Biochemist: The target is a cupin type-2 domain-containing protein from Oceanithermus, or one domain of it. Its site combines strands and loops rich in basic and aromatic residues.

The target sequence is: MEVRTLRELVRFDAEKKQKIPIFDSPQLYYDLYTLLPGQRQRPFAFKRSDKIVYVLEGVLRASVDGESADLAAGQALRVPAGAVNSLENAGDEPVVALVVVAPHPQCPKRKKARPGLRPGAG

The starting minibinder is: GLEKVVESILDEYKDALIKDQYEEAYRRALYRARKAKSEKEIEKVVIEVLQEMSKYYDFIVVDE

The predicted pose of the binder on its target:
């Protein structure tokens, strides 16, 4: 059993949005995102993973495949696999959100199979 | 220097990357951008490296 106190993990950076790990397993990862006003996540997609964004604090603007919504605290968004998404703090208060990505974007054995991490293998 | 510019650009894509993917992208972009003449050319190199990596990793990066 692993317990984390998320308030202790929350940090903001004046220059960039933060991605703060909570849990990372072979099946999924779970992060805190923190965004000061004007900070954002650039558009990208995961090919085979869903992304769930749950807003804890503030208002987060999300875009998924060209559709936009503002998420208030207590709201969640599902980004389906293959969907291009971006996130932005377009407001004037800090944003804290939880992000789950599942399945993990890497296979369970990816660290042993990837170029550059395999012992002596090209 | 080149290292800081590559880092600054690559950090904008950090949400799509796990740590080992970031390190691979950094090494490849740094090497390839040695002859780039501007920050715009360095950004193009970073995006090209990420797009090549996306062929075997689970992420897709969009050039804005």
């Amino acid at each position: 059993m692993e317990v984390r106190t998320l308030r202790e993990l929350v940090r903001f950076d004046a220059e960039k949005k933060q991605k703060i790990p909570i849990f990372d397993s072979p099946q999924l990862y779970y992060d805190l995102y923190t965004l000061l006003p004007g900070q954002r996540q650039r558009p990208f997609a995961f090919k085979r993973s869903d992304k769930i964004v749950y807003v804890l604090e503030g208002v987060l603007r999300a875009s998924v495949d060209g559709e936009s919504a503002d998420l208030a605290a207590g709201q969640a968004l599902r980004v389906p696999a293959g969907a291009v998404n971006s996130l932005e703090n377009a407001g004037d208060e800090p944003v804290v959100a939880l992000v789950v990505v599942a399945p993990h974007p890497q296979c369970p054995k990816r660290k042993k199979a990837r170029p550059g991490l395999r012992p002596g293998a090209g | 220097g080149l290292e800081k510019v590559v880092e600054s650009i690559l950090d904008e894509y950090k949400d799509a990357l796990i740590k080992d993917q970031y390190e691979e992208a950094y090494r490849r972009a740094l090497y390839r951008a040695r002859k780039a003449k501007s920050e715009k050319e360095i950004e193009k190199v970073v995006i090209e490296v990420l797009q090549e990596m996306s062929k075997y990793y689970d992420f897709i990066v969009v050039d804005e």

Structural biologist: All structures and binding effects here are predicted from modelled interfaces, not measured. The binder's first helix lies against target K16, K17, R42 and F44, while its tail pairs backbones with target A45 and K47. Each design modifies the working design, the best so far, and only improvements carry forward.

Biochemist: How do you rate D to E at position 20, E to M at 24 and Y to M at 57?

Structural biologist: Harmful, the prediction says. Binder Y57 hydrogen-bonds through backbone to target K47, while the other two positions, in the second helix, have no steady contact. The new design has no reliable pose, so the cause stays open.

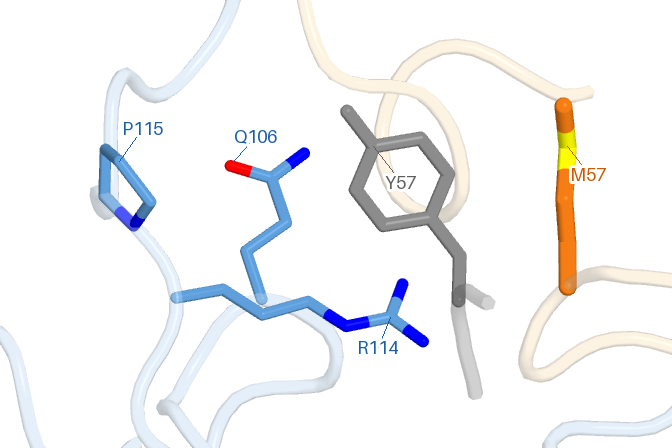
Y to M at position 57, old side chain gray and new orange, with target Q106, R114 and P115 in blue. These views use one predicted model apiece and draw its polar contacts as dashes; the description keeps to bonds found in a majority of the models.

Biochemist: Can A to D at position 16, E to D at 43 and F to R at 59 be regarded as beneficial?

Structural biologist: No, they are predicted to be very detrimental. Binder A16 rests on target F44, while E43 and F59 only graze the target. Carboxylate beside an aromatic ring may be costly, but the new placement is uncertain and no substitution is isolated.

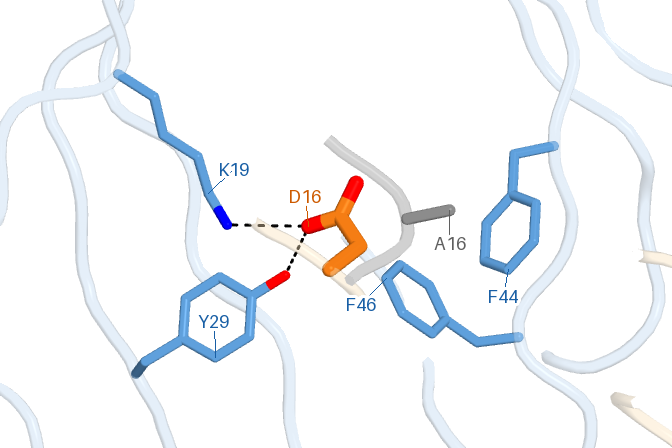
A to D at position 16, with target K19, Y29, F44 and F46.

Biochemist: Do E to A at position 12, I to V at 18 and D to L at 20 improve recognition?

Structural biologist: No, predicted recognition worsens greatly, with no dependable pose. Alanine cannot keep binder E12's salt bridge to target R42, and valine shortens a side chain resting on target Q106. Either might contribute.

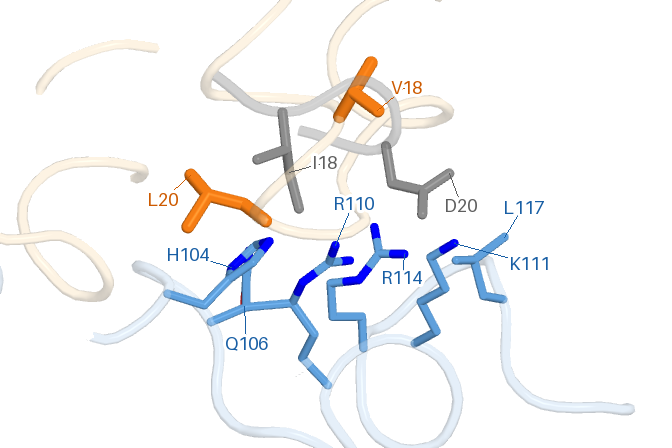
I to V at position 18 and D to L at 20, overlaid on the earlier pose, with target Q106, R110 and R114.

Biochemist: Does D to N at position 20 bring stronger binding?

Structural biologist: No, computed binding roughly matches the working design, which stays. Aspartate has no steady partner and asparagine only brushes target Q106, suggesting that this charge matters little.

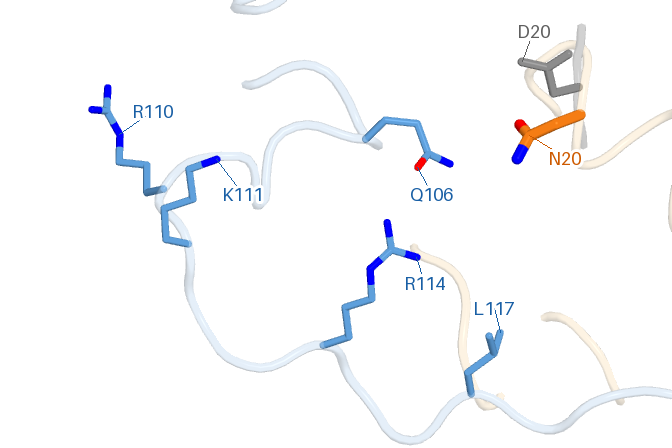
D to N at position 20, with target Q106, R110 and R114.

Biochemist: How do you rate E to D at position 43 alone?

Structural biologist: Beneficial in the prediction, and it carries forward. In the third helix, glutamate hardly meets target R42, whereas the shorter aspartate forms a salt bridge with it. Binder Y13 and the E12 backbone gain hydrogen bonds to that arginine, and E12 gains a salt bridge to target R40. Aspartate may hold the arginine where the first helix can engage it.

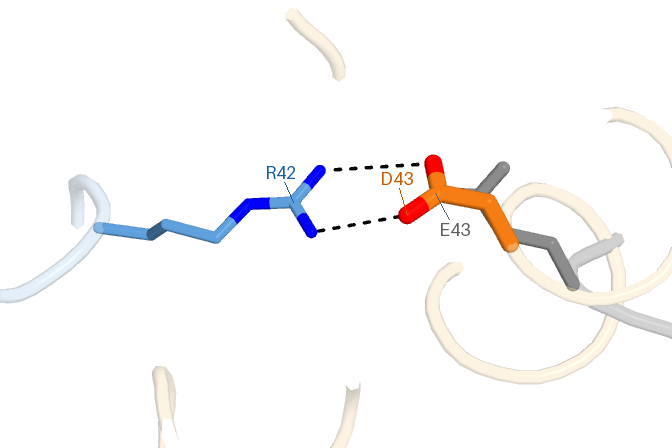
E to D at position 43, with target R42.

Biochemist: Can A to G at position 16 be considered beneficial?

Structural biologist: No, it is predicted to be detrimental, and the pose becomes uncertain. Glycine removes the methyl group lying on target F44 and may also loosen the helix.

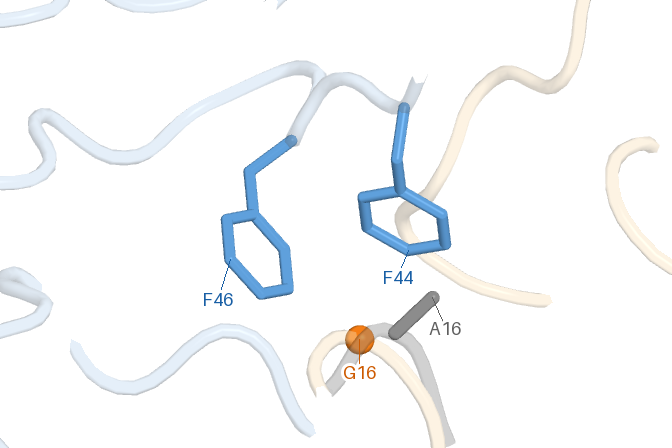
A to G at position 16, with target F44 and F46.

Biochemist: Do D to F at position 11, A to V at 16 and I to L at 18 improve recognition?

Structural biologist: No, modelled recognition worsens. The binder shifts, with V16 meeting target F46 instead of F44, and L18 reaching target Q106. Salt bridges vanish from binder position 11 to target K16 and from E12 to target R40 and R42. Those losses may outweigh the gains, which include binder D15 pairing with target K19.

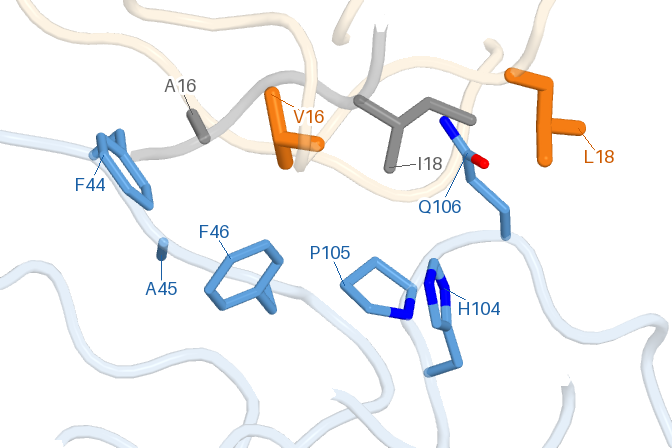
A to V at position 16 and I to L at 18, with target F44, F46 and Q106.

Biochemist: Does E to K at position 12 bring stronger binding?

Structural biologist: No, predicted binding weakens sharply. The glutamate pairs with target R40 and R42, so lysine plausibly meets repulsion, though no trustworthy pose shows it.

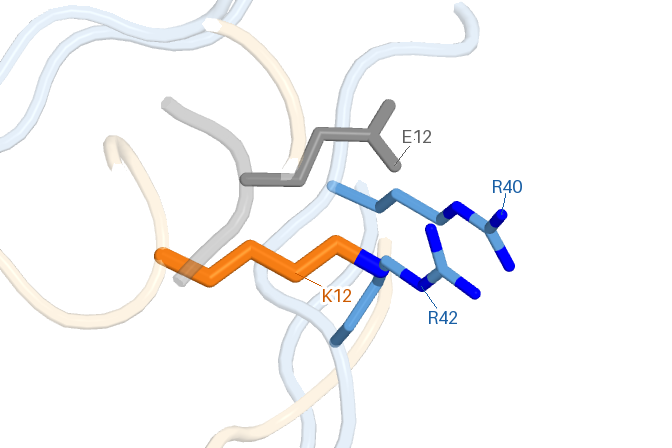
E to K at position 12, overlaid on the earlier pose, with target R40 and R42.

Biochemist: How do you rate K to Q at position 14?

Structural biologist: Beneficial, as computed, so it joins the working design. Lysine only skims target K19, while glutamine hydrogen-bonds to the backbone of target K17. A neutral amide probably suits this lysine-rich stretch better. Binder E12 also settles against target R40 and loses its salt bridge to R42.

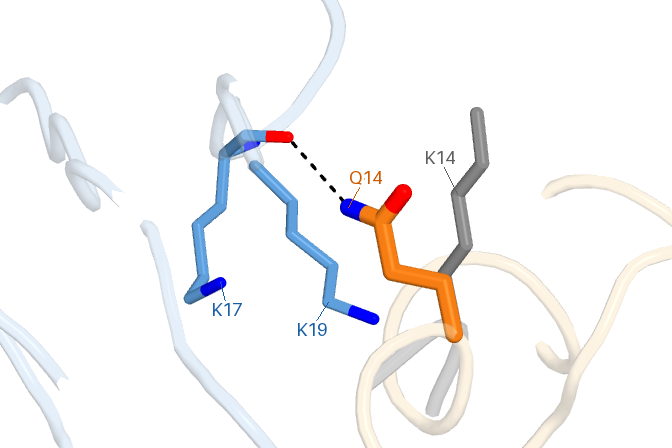
K to Q at position 14, with target K17 and K19.

Biochemist: Can D to T at position 15 be regarded as beneficial?

Structural biologist: No, it is predicted to be highly detrimental. This first-helix aspartate forms a salt bridge with target K17, hydrogen-bonds to target Y33 and lies against Q41 and F44. Threonine keeps no steady contact, probably because it lacks the charge and reach.

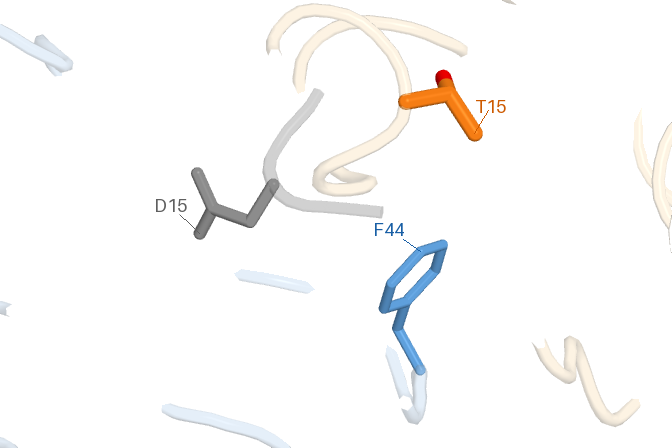
D to T at position 15, the old binder overlaid on the new pose, with target F44.

Biochemist: Do Q to E at position 14, S to E at 54 and F to L at 59 improve recognition?

Structural biologist: No, computed recognition is far worse. Binder positions 54 and 59 keep similar contacts, while 14 trades its bond to target K17 for contact with K19. Glutamate cannot donate a side-chain hydrogen bond as glutamine can, but the contacts hardly explain so large a drop.

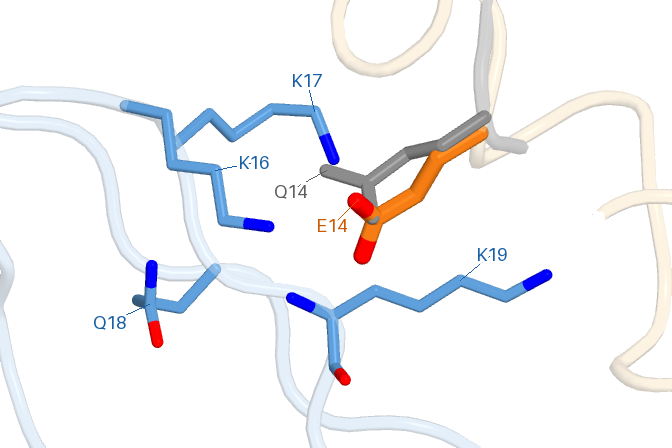
Q to E at position 14, with target K16, K17, Q18 and K19.

Biochemist: Do E to G at position 12, I to N at 18 and E to K at 23 bring stronger binding?

Structural biologist: Yes, stronger binding is predicted, and all three carry forward. Glycine gives up the salt bridge to target R40 but keeps the backbone hydrogen bond with target R42. Binder position 18 goes from no steady contact to brushing target Q106, and 23 still has no partner. These contacts leave the gain unexplained.

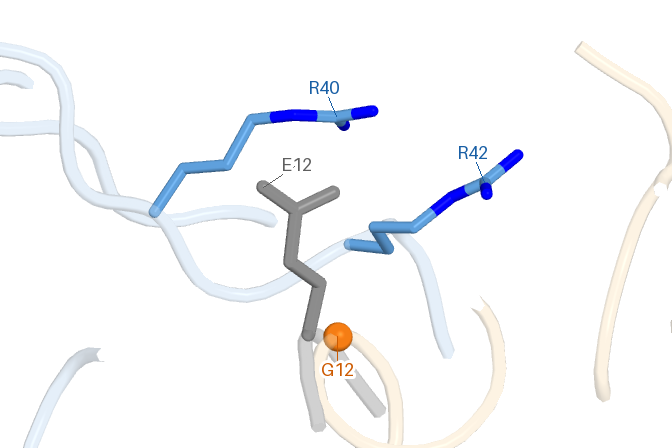
E to G at position 12, with target R40 and R42.

Biochemist: How do you rate F to Y at position 59?

Structural biologist: Very harmful, by prediction. This tail phenylalanine only grazes target A45, F46 and K47. An added hydroxyl may be hard to accommodate, but without a credible pose that is a guess.

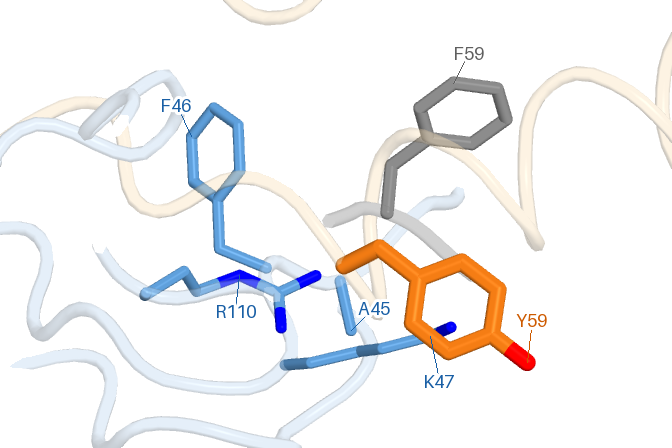
F to Y at position 59, overlaid on the earlier pose, with target A45, F46 and K47.

Biochemist: Can Y to E at position 13, F to M at 59 and I to Y at 60 be considered beneficial?

Structural biologist: No, the expected effect is severely detrimental, with no settled pose. Binder Y13 holds target R42, and I60 fits against target A45 and K47 beside the lightly engaged F59. Both helix and tail may be disturbed.

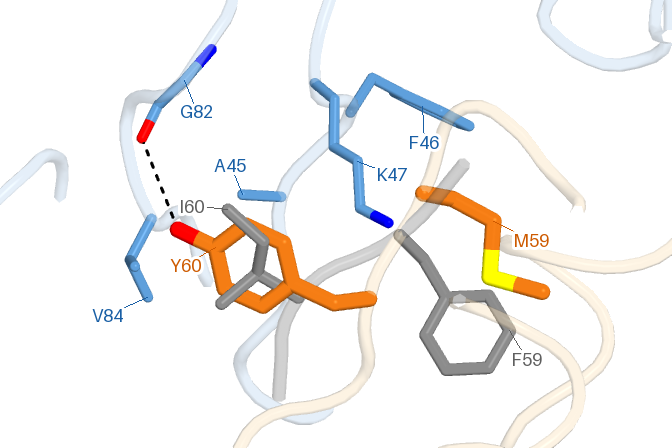
I to Y at position 60 and F to M at 59, with target A45, F46, K47 and V84.

Biochemist: Does Y to Q at position 57 improve recognition?

Structural biologist: No, predicted recognition falls steeply, and the placement is unreliable. Tyrosine's hydrogen bond to target K47 involves backbone, which does little to explain this. Its ring may help shape the binder's loop.

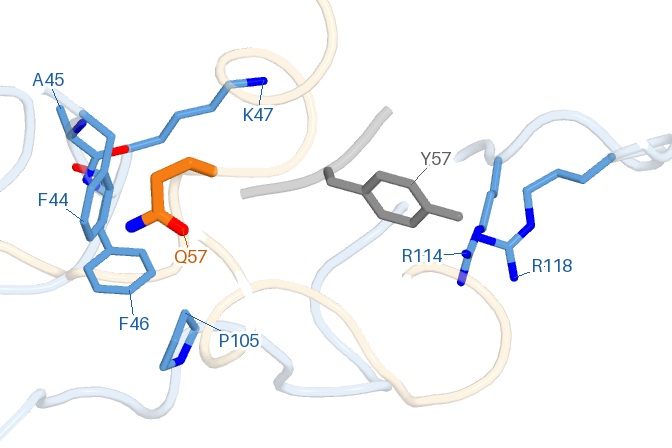
Y to Q at position 57, overlaid on the earlier pose, with target F46, K47 and P105.

Biochemist: Do D to S at position 11, G to R at 12 and I to M at 60 bring stronger binding?

Structural biologist: No, modelled binding weakens greatly, without a convincing pose. Serine cannot form the salt bridge to target K16, arginine brings like charge toward target R42, and methionine may fit target A45 and K47 differently. Their effects cannot be separated.

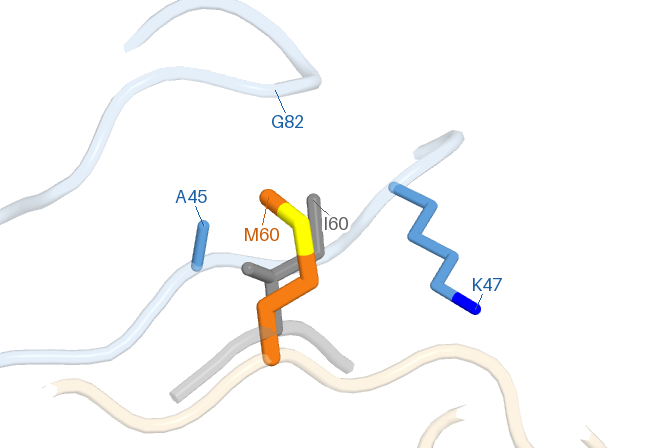
I to M at position 60, with target A45, K47 and G82.

Biochemist: How do you rate I to L at position 47, F to L at 59 and E to I at 64?

Structural biologist: Very harmful, as computed. Binder L59 gains packing on target F44, but position 64 loses its salt bridges to target R40 and R42. Target R42 also loses its hydrogen bond with binder Y13 and its faint contact with binder position 47. Removing the terminal acidic side chain is a plausible, unisolated cause.

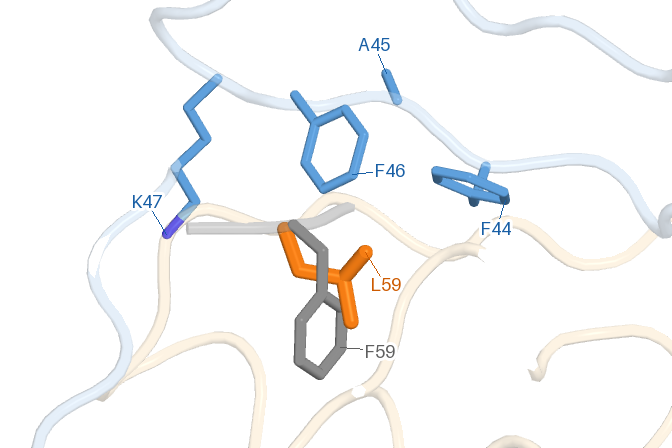
F to L at position 59, with target F44, A45, F46 and K47.

Biochemist: Can K to R at position 55 be regarded as beneficial?

Structural biologist: No, it is predicted to be essentially inconsequential, so lysine stays. Both side chains are positive, and each only skims target K47 from the third helix.

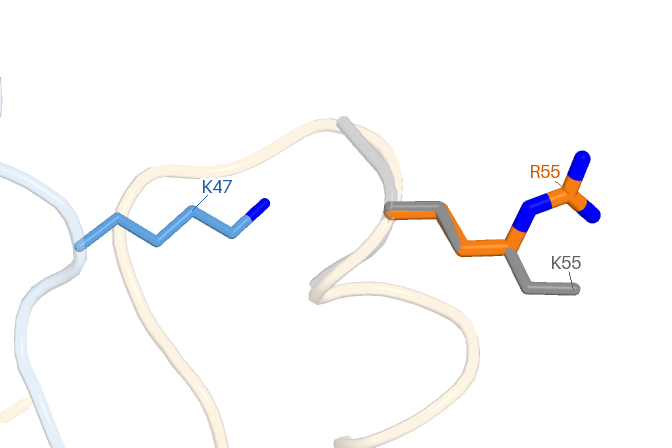
K to R at position 55, with target K47.

Biochemist: Which design is best overall?

Structural biologist: The one carrying G12, Q14, N18, K23 and D43. It is predicted to bind far better than the start, with a confidently modelled interface.

Its sequence is: GLEKVVESILDGYQDALNKDQYKEAYRRALYRARKAKSEKEIDKVVIEVLQEMSKYYDFIVVDE

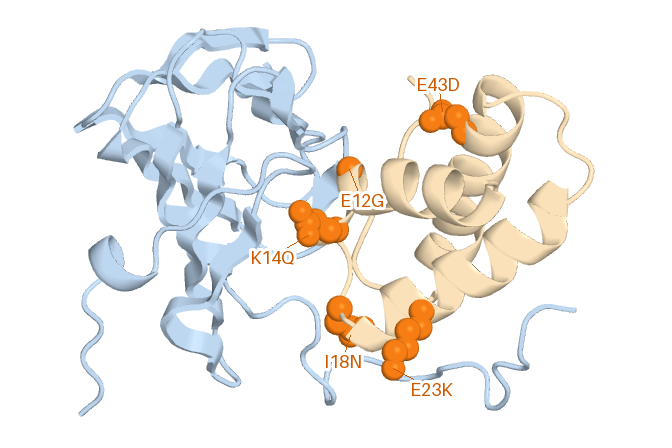
The final complex, target pale blue and binder pale orange, with side chains that differ from the start as orange spheres.

Biochemist: What does this target want from a binder?

Structural biologist: The predictions favor well-placed acids: binder D15 at target K17 and D43 at target R42, with less direct support for D11 at target K16 and E64 at target R40 and R42. In the first helix, they favor a neutral hydrogen-bonding amide at 14 and alanine at 16 against target F44, while Y13 and the backbone at 12, where glycine suffices, hold target R42.

In the tail, they favor keeping Y57 and F59, with D58 and I60 pairing backbones with target K47 and A45, and nonpolar V62 against target V84. They disfavor positive charge at binder position 12, threonine at 15, glycine at 16, glutamine at 57 and even an added hydroxyl at 59.